Side-chain chemistry of a minibinder against an Asgard Roadblock/LAMTOR2 protein

This site on a Roadblock/LAMTOR2 domain-containing protein from the Asgard group mixes exposed nonpolar side chains with charged ones. A binder has to cover the greasy surface without leaving the charges cut off from both water and a partner.

Target sequence: MGEDRGGGLSDLLKDFEEDTGIKSSAIVSRDGLVMASSLPRKTAGSDEDTVAANAARMLFLGEATGKELAKGDLKEVLLNYEDGKVALAGAGPYAAVMALIDTSIRLETGAILYAIGSLARKVRKLLEG

Starting minibinder, 70 residues: MTLAEKYIKTMIDDIDEHFTPENADFFKKQFKIAKPFWKKKKGYLTPHSQDIFEKSSDVIAKYLLEKIKQ

Computed backbone of the complex, before any changes:
Amino acid sequence: MGEDRGGGLSDLLKDFEEDTGIKSSAIVSRDGLVMASSLPRKTAGSDEDTVAANAARMLFLGEATGKELAKGDLKEVLLNYEDGKVALAGAGPYAAVMALIDTSIRLETGAILYAIGSLARKVRKLLEG
Amino acid sequence: MTLAEKYIKTMIDDIDEHFTPENADFFKKQFKIAKPFWKKKKGYLTPHSQDIFEKSSDVIAKYLLEKIKQ
Repeated sequence: MGEDRGGGLSDLLKDFEEDTGIKSSAIVSRDGLVMASSLPRKTAGSDEDTVAANAARMLFLGEATGKELAKGDLKEVLLNYEDGKVALAGAGPYAAVMALIDTSIRLETGAILYAIGSLARKVRKLLEG
Repeated sequence: MTLAEKYIKTMIDDIDEHFTPENADFFKKQFKIAKPFWKKKKGYLTPHSQDIFEKSSDVIAKYLLEKIKQ
């Protein structure tokens, strides 16, 4: 049994869930590896490694697009689907945060983006501290 | 095929598909800068992810450096 070395990151995900009601979230490295996860097995449909890799791919394409179009650094991504949303934000140069938002969550888009941005800032601070 | 080998293949395929001279700095940031960070900041990746990182990072970084030299 190994020690939990991501305890501070897991606490940030727990706080995010308490603040928003969003139960499916993760902190991932920019190169597509899981740092902490609160993804429920029943709702994810895919393993954490696949989620982290896809998050990194979305961030890569978003950053490249912003550079090409001279829009600056990527802040957030919000993907709206028929049955939910995915929110993503960069958390400094090494990490990102991701939330999977089902239709039971009644938060408006602005509140979702504020919350994911707040989580990202806390993750960045923890990694830099 | 091991999980680390699948991860390596995925990352190399991404480099092959998306690398251009114009976005080289983005790839450097992704793989060259992150490599020493995660070696130094142990305990922030899950044990599973740390194992994949340890087995893959040198291979991916070497591949990227060869792409940049071209």

Every structure and binding verdict here comes from computation, not measurement. Each trial makes replacements in the parent sequence, meaning the best binder so far.

Would exchanging the parent sequence for the G43F/Y44I/T46M variant improve predicted binding?

Result: No, it is a setback. In the parent, G43 and Y44 end helix 2, with Y44 against target L9, L126 and L127. G43 and loop residue T46 make backbone hydrogen bonds to target G6 and V34, respectively. The variant cannot be placed reliably, so its contacts are unknown and no single replacement can be blamed.

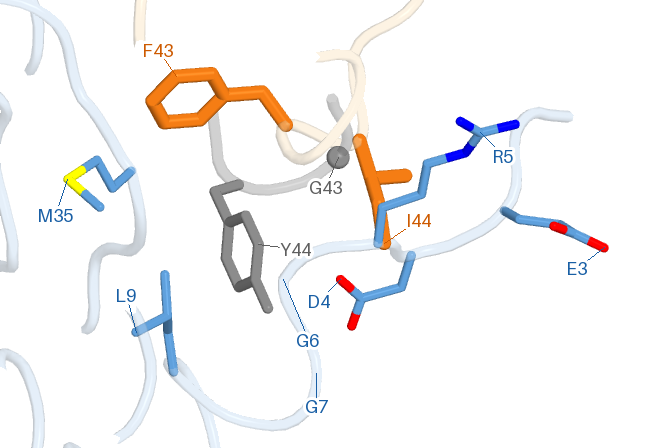
Y44I and G43F overlaid on the parent's pose near target G6, L9 and M35, with old side chains gray, new ones orange and target residues blue. Here and below, any dashes link polar atoms that lie close in one sampled model; the description keeps to bonds found in a majority of the models.

What is the expected effect of F31Y/F37A on complex formation?

Result: Complex formation is predicted to be disfavoured. On the parent's helix 2, F31 meets target D31 and F37 meets target Y94. Alanine removes a ring and tyrosine adds a hydroxyl that needs accommodating. Either could be costly, but the variant's position is too uncertain to tell.

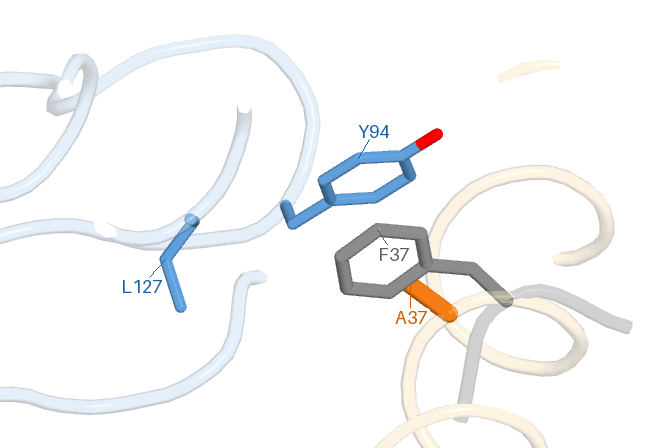
F37A beside target Y94 and L127.

Does F26L/S49V raise predicted binding?

Result: It doesn't; it lowers it. The parent's F26, in helix 2, rests against target F60 and E63, while S49, in helix 3, touches target L33 and hydrogen-bonds to the backbone of target V34. Valine has no hydroxyl to offer and leucine no aromatic face, though without a dependable model these remain possible causes only.

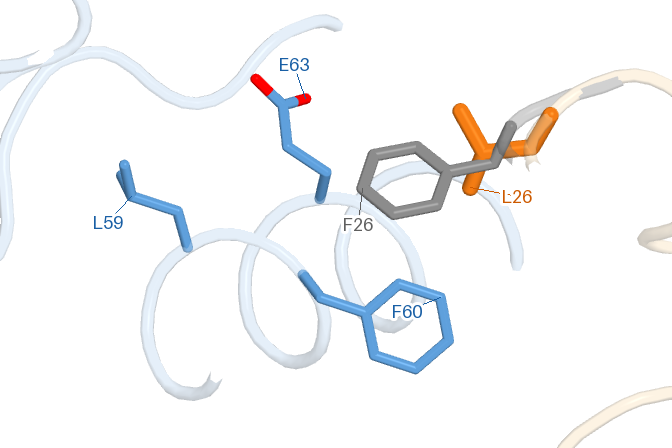
F26L overlaid on the parent's pose near target L59, F60 and E63.

Would G43N/S49M/I52R make a better predicted binder than the parent sequence?

Result: No, a worse one, with no trustworthy placement. The parent's G43 bonds to the backbone of target G6, and its S49 and I52 both touch target L33 from helix 3. A longer methionine and a charged arginine may fit poorly around that leucine.

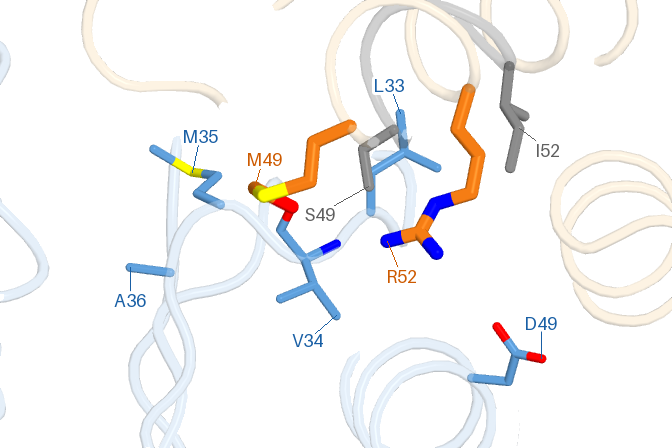
S49M and I52R near target L33, V34 and D49.

How should H18F/N23I affect complex formation?

Result: The prediction is unfavourable. Binder H18, in helix 1, only grazes target R57 and L61, and N23, in the following loop, only brushes target F60. Both become more hydrophobic, but the variant has no clear binding position, and such faint original contacts do not explain the loss.

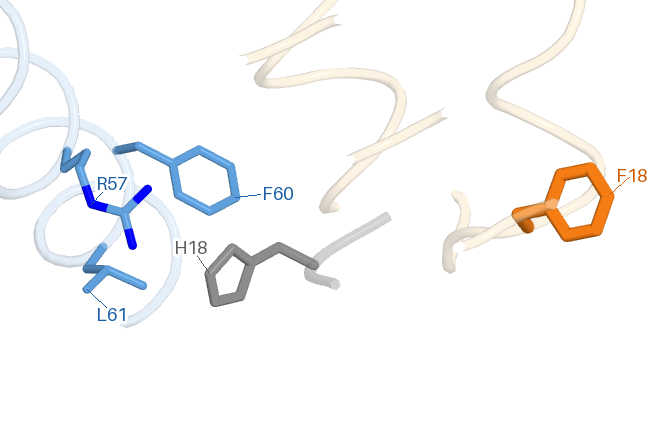
H18F overlaid on the parent's pose near target R57, F60 and L61.

Does Y7H/T10F/H18Y strengthen modelled binding?

Result: It doesn't; binding is about flat. All three sit in helix 1. H7 keeps the tyrosine's hydrogen bond to the backbone of target D31 and its contact with L33, and also touches G32. F10 reaches target A53, N54 and R57, where threonine has no steady contact, and Y18 settles against target R57 and L61. The extra contacts bring no net gain, so the parent sequence stays.

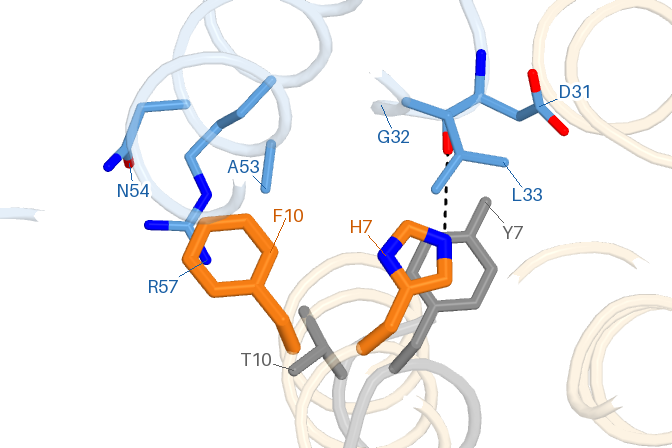
Y7H and T10F with target D31, L33, A53 and R57.

Would switching to K29W/G43W/T46I improve the predicted interaction?

Result: No, it is a step back. Binder K29, in helix 2, has no steady target contact, whereas G43 and T46 supply backbone hydrogen bonds. Glycine allows backbone shapes that tryptophan disfavours, which may matter here, but the variant yields no reliable complex to inspect.

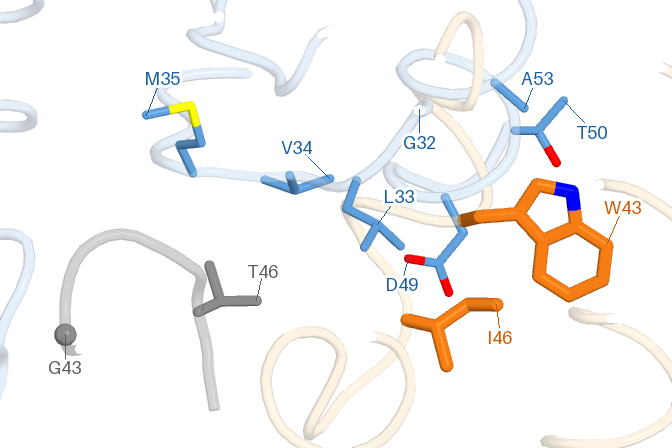
G43W and T46I overlaid on the parent's pose near target L33, V34 and M35.

What does Y44Q/L45I do to complex formation?

Result: It is predicted to hinder it, and the bound arrangement is unresolved. The parent's Y44 lies among target leucines, and L45, in the adjoining loop, touches target L33. Polar glutamine is probably a poor partner for leucines, although isoleucine's branching near the backbone could also disturb the loop.

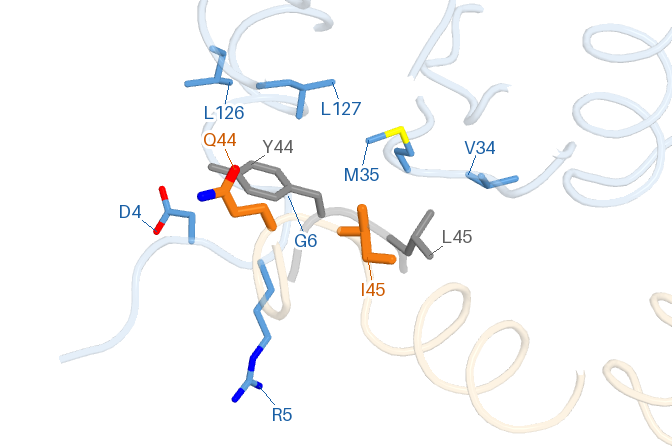
Y44Q and L45I near target V34, M35, L126 and L127.

Does H18W/L45K increase predicted affinity?

Result: It doesn't; it reduces it. Tryptophan adds bulk where H18 scarcely reaches the target, and lysine puts a charge where L45 meets nonpolar target L33. Either might be responsible, as the new contacts cannot be assigned.

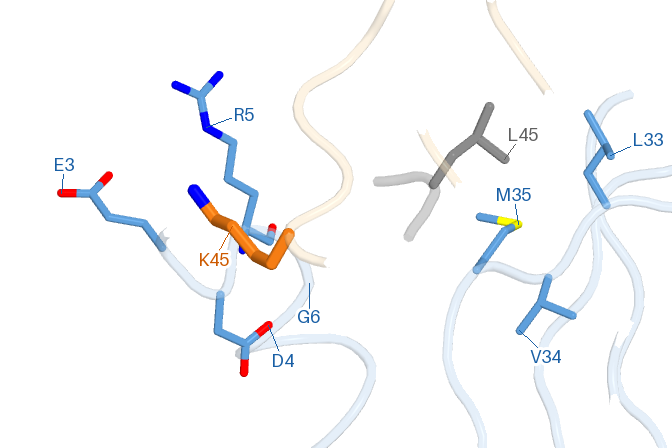
L45K overlaid on the parent's pose near target L33, V34 and M35.

Would Y44E alone improve on the parent sequence?

Result: No, it is a predicted setback, with no credible bound geometry. This trial isolates binder position 44. The likely reason is that a carboxylate, which is costly to remove from water, cannot stand in for a ring against target L9, L126 and L127.

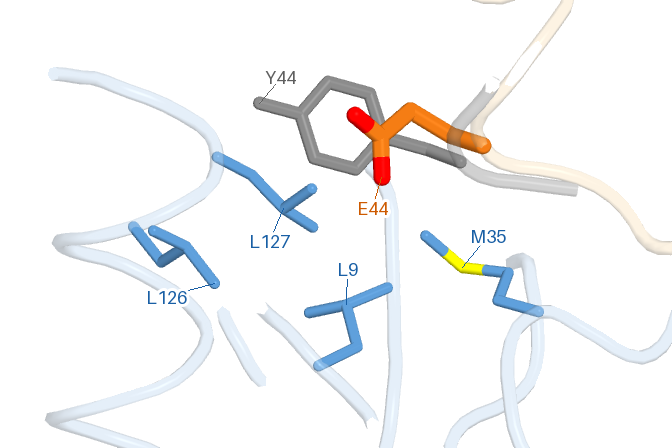
Y44E with target L9, M35, L126 and L127.

How is complex formation expected to respond to Y7E/D14W/F27S?

Result: It is predicted to be less favourable. In the parent, Y7 bonds to the backbone of target D31 and covers L33, D14 in helix 1 forms a salt bridge with target R57, and F27 in helix 2 meets target F60. Losing the rings at 7 and 27 may hurt, but the variant's placement is uncertain and the effects cannot be separated.

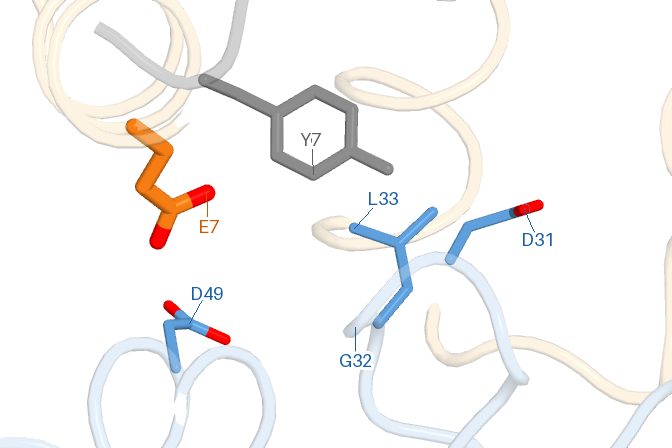
Y7E near target D31, G32, L33 and D49.

Does N23L/K29L/T46K raise computed binding?

Result: It doesn't; binding is roughly level. L23 turns a glancing contact into packing against target F60 and A64, while L29, like the lysine before it, has no steady partner. K46 keeps the backbone bond and packing with target V34 and adds a salt bridge to target E48, but also approaches the positive target R41. Attraction and repulsion may cancel.

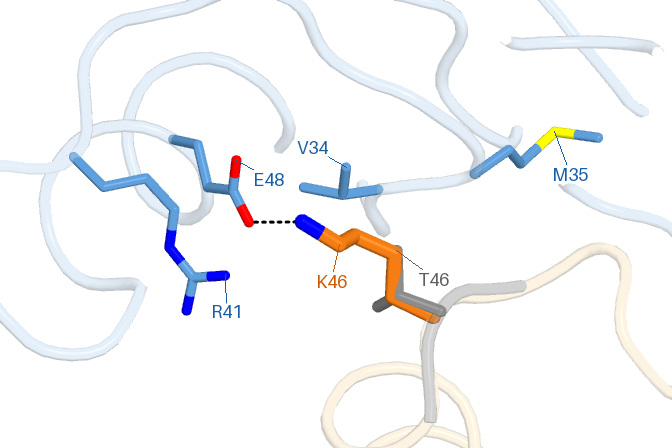
T46K with target V34, M35, R41 and E48.

Would adopting D14S/Y44L/F53Y improve predicted binding?

Result: No, it is a lateral change. S14 gives up the salt bridge to target R57 and touches F60. L44 keeps target L127 and trades L9 and L126 for M35, while Y53, in helix 3, meets target L33 as phenylalanine does. Elsewhere, binder M11 and H18 gain target A56 and L61, respectively, and binder W38 loses target Y94. Leucine thus seems tolerable at 44 in this company. The starting design remains the parent sequence.

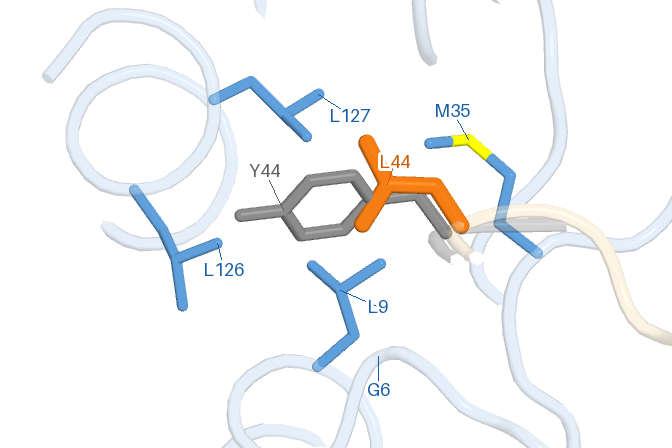
Y44L with target L9, M35, L126 and L127.

What effect should T10F/D14M have on complex formation?

Result: Complex formation is predicted to be favoured. Unlike threonine, F10 lies against target A53, A56 and R57. M14 exchanges the aspartate's salt bridge for packing against target R57 and F60, and binder E17 takes over the pairing with R57. Binder M11 also gains target D31. Helix 1 plausibly benefits from covering more of the target helix, including the arginine's hydrocarbon stem, though neither replacement is tested alone. Both enter the parent sequence.

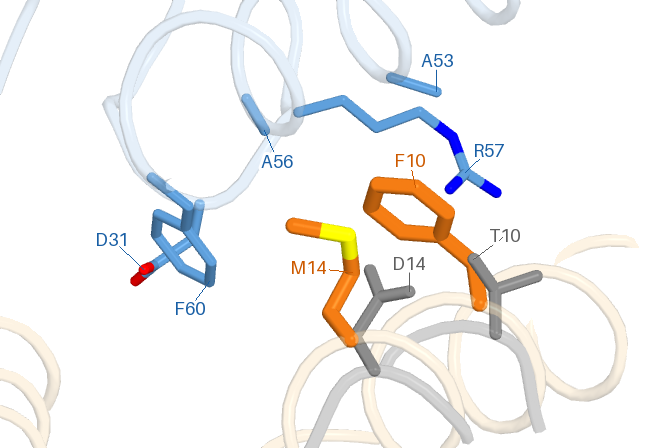
D14M and T10F with target A53, A56, R57 and F60.

Does F26Y raise predicted binding?

Result: It does. In the current parent, F26 no longer holds a steady target contact, and Y26 restores packing against target F60 and E63. A ring with a polar tip may suit this boundary between aromatic and acidic surface. Binder M11 gains target F60, binder H48 touches and hydrogen-bonds to target R41, and the bridge from binder E17 to target R57 disappears. Y26 is carried forward.

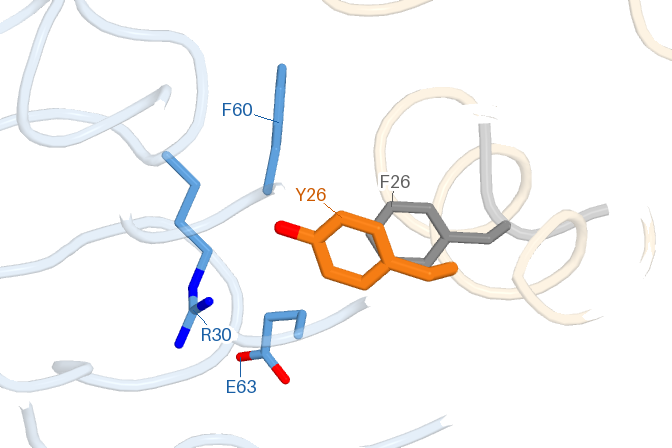
F26Y with target R30, F60 and E63.

Would trading the parent sequence for the L3P/P36E/H48K variant improve predicted binding?

Result: Yes, by a large margin. In helix 2, where P36 has no steady contact, E36 leans against target Y94 and hydrogen-bonds to it; removing proline may also steady the helix. In helix 3, K48 replaces histidine's hydrogen bonds to target R41 and D49 with a salt bridge to D49. Position 3, in helix 1, has no lasting contact before or after.

Elsewhere, binder Y7 adds a hydrogen bond to target D31, F37 reaches target M35 and K41 reaches target Y94, while binder M11 loses target D31 and F60, and H18 loses target L61. The credit cannot be divided, and all three replacements join the parent sequence.

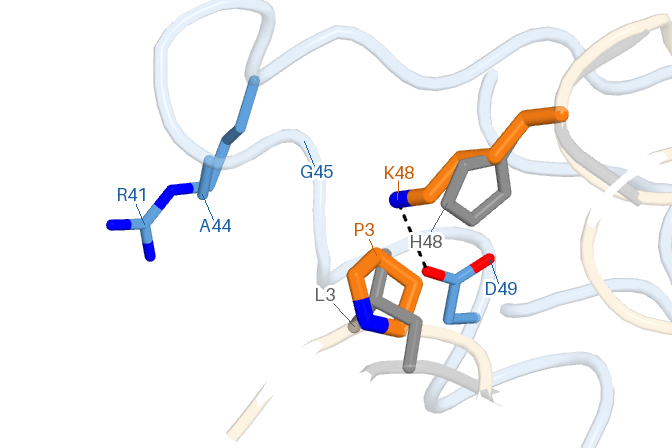
H48K and L3P, with target R41, A44, G45 and D49.

What is the expected effect of Y26R/F53L on complex formation?

Result: Complex formation is predicted to be strongly disfavoured. R26 keeps target F60 but loses E63, forming no salt bridge despite the opposite charges. The smaller L53 still touches target L33. Binder F10, F37 and K41 lose target A56, M35 and Y94, respectively, although binder W38 gains target S29, M35 and Y94. Removing the rings may shift how the whole binder sits, but neither replacement is isolated. The parent sequence stays.

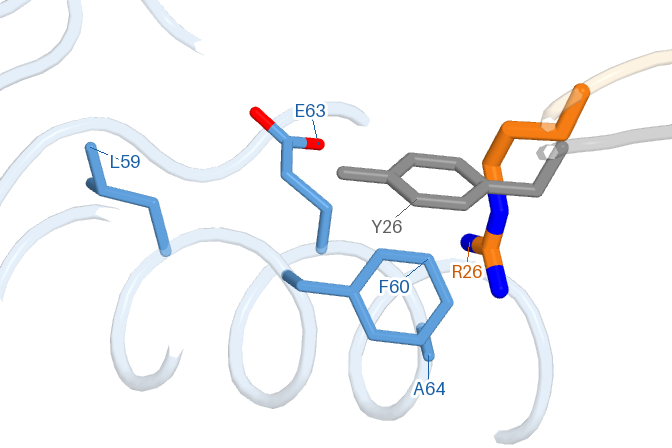
Y26R with target L59, F60, E63 and A64.

The best design overall carries L3P/T10F/D14M/F26Y/P36E/H48K and is predicted to bind far better than the start, with a confidently modelled interface.

Final sequence: MTPAEKYIKFMIDMIDEHFTPENADYFKKQFKIAKEFWKKKKGYLTPKSQDIFEKSSDVIAKYLLEKIKQ

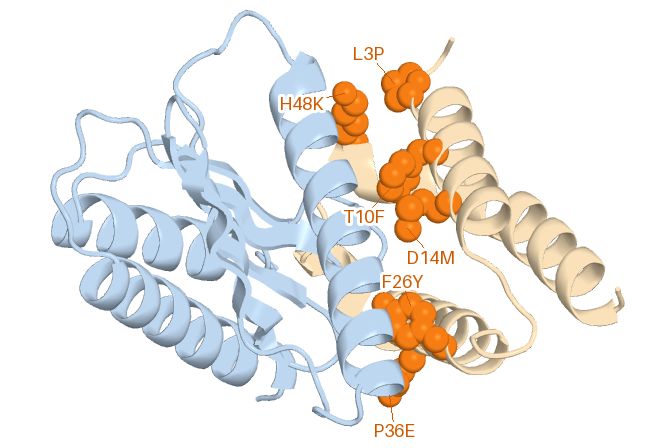
The whole final complex, with the target pale blue, the binder pale orange and side chains that differ from the start as orange spheres.

The predictions favour a binder that covers the target helix bearing A53, A56, R57 and F60 with nonpolar side chains, here F10 and M14 together, supported by F27. At binder position 26, beside target F60 and E63, they prefer tyrosine to phenylalanine. Target L33 is surrounded by binder Y7, L45, I52, F53 and the small S49, while target L9, L126 and L127 appear to need a largely nonpolar partner at 44, such as tyrosine or perhaps leucine.

Polar groups are favoured where they have a specific partner. The best design pairs K48 with target D49 and E36 with target Y94, which binder I33, F37 and K41 also touch. Binder Y7 hydrogen-bonds to target D31, and T46 and S49 to the backbone of target V34.

The clearest thing to avoid is an acidic residue at binder position 44. With less certainty, because the replacements come in groups, the predictions also discourage replacing G43, enlarging S49, placing charge at 45 or 52, and removing the rings at 26, 27, 37 or 53. Added contacts alone do not guarantee better predicted binding.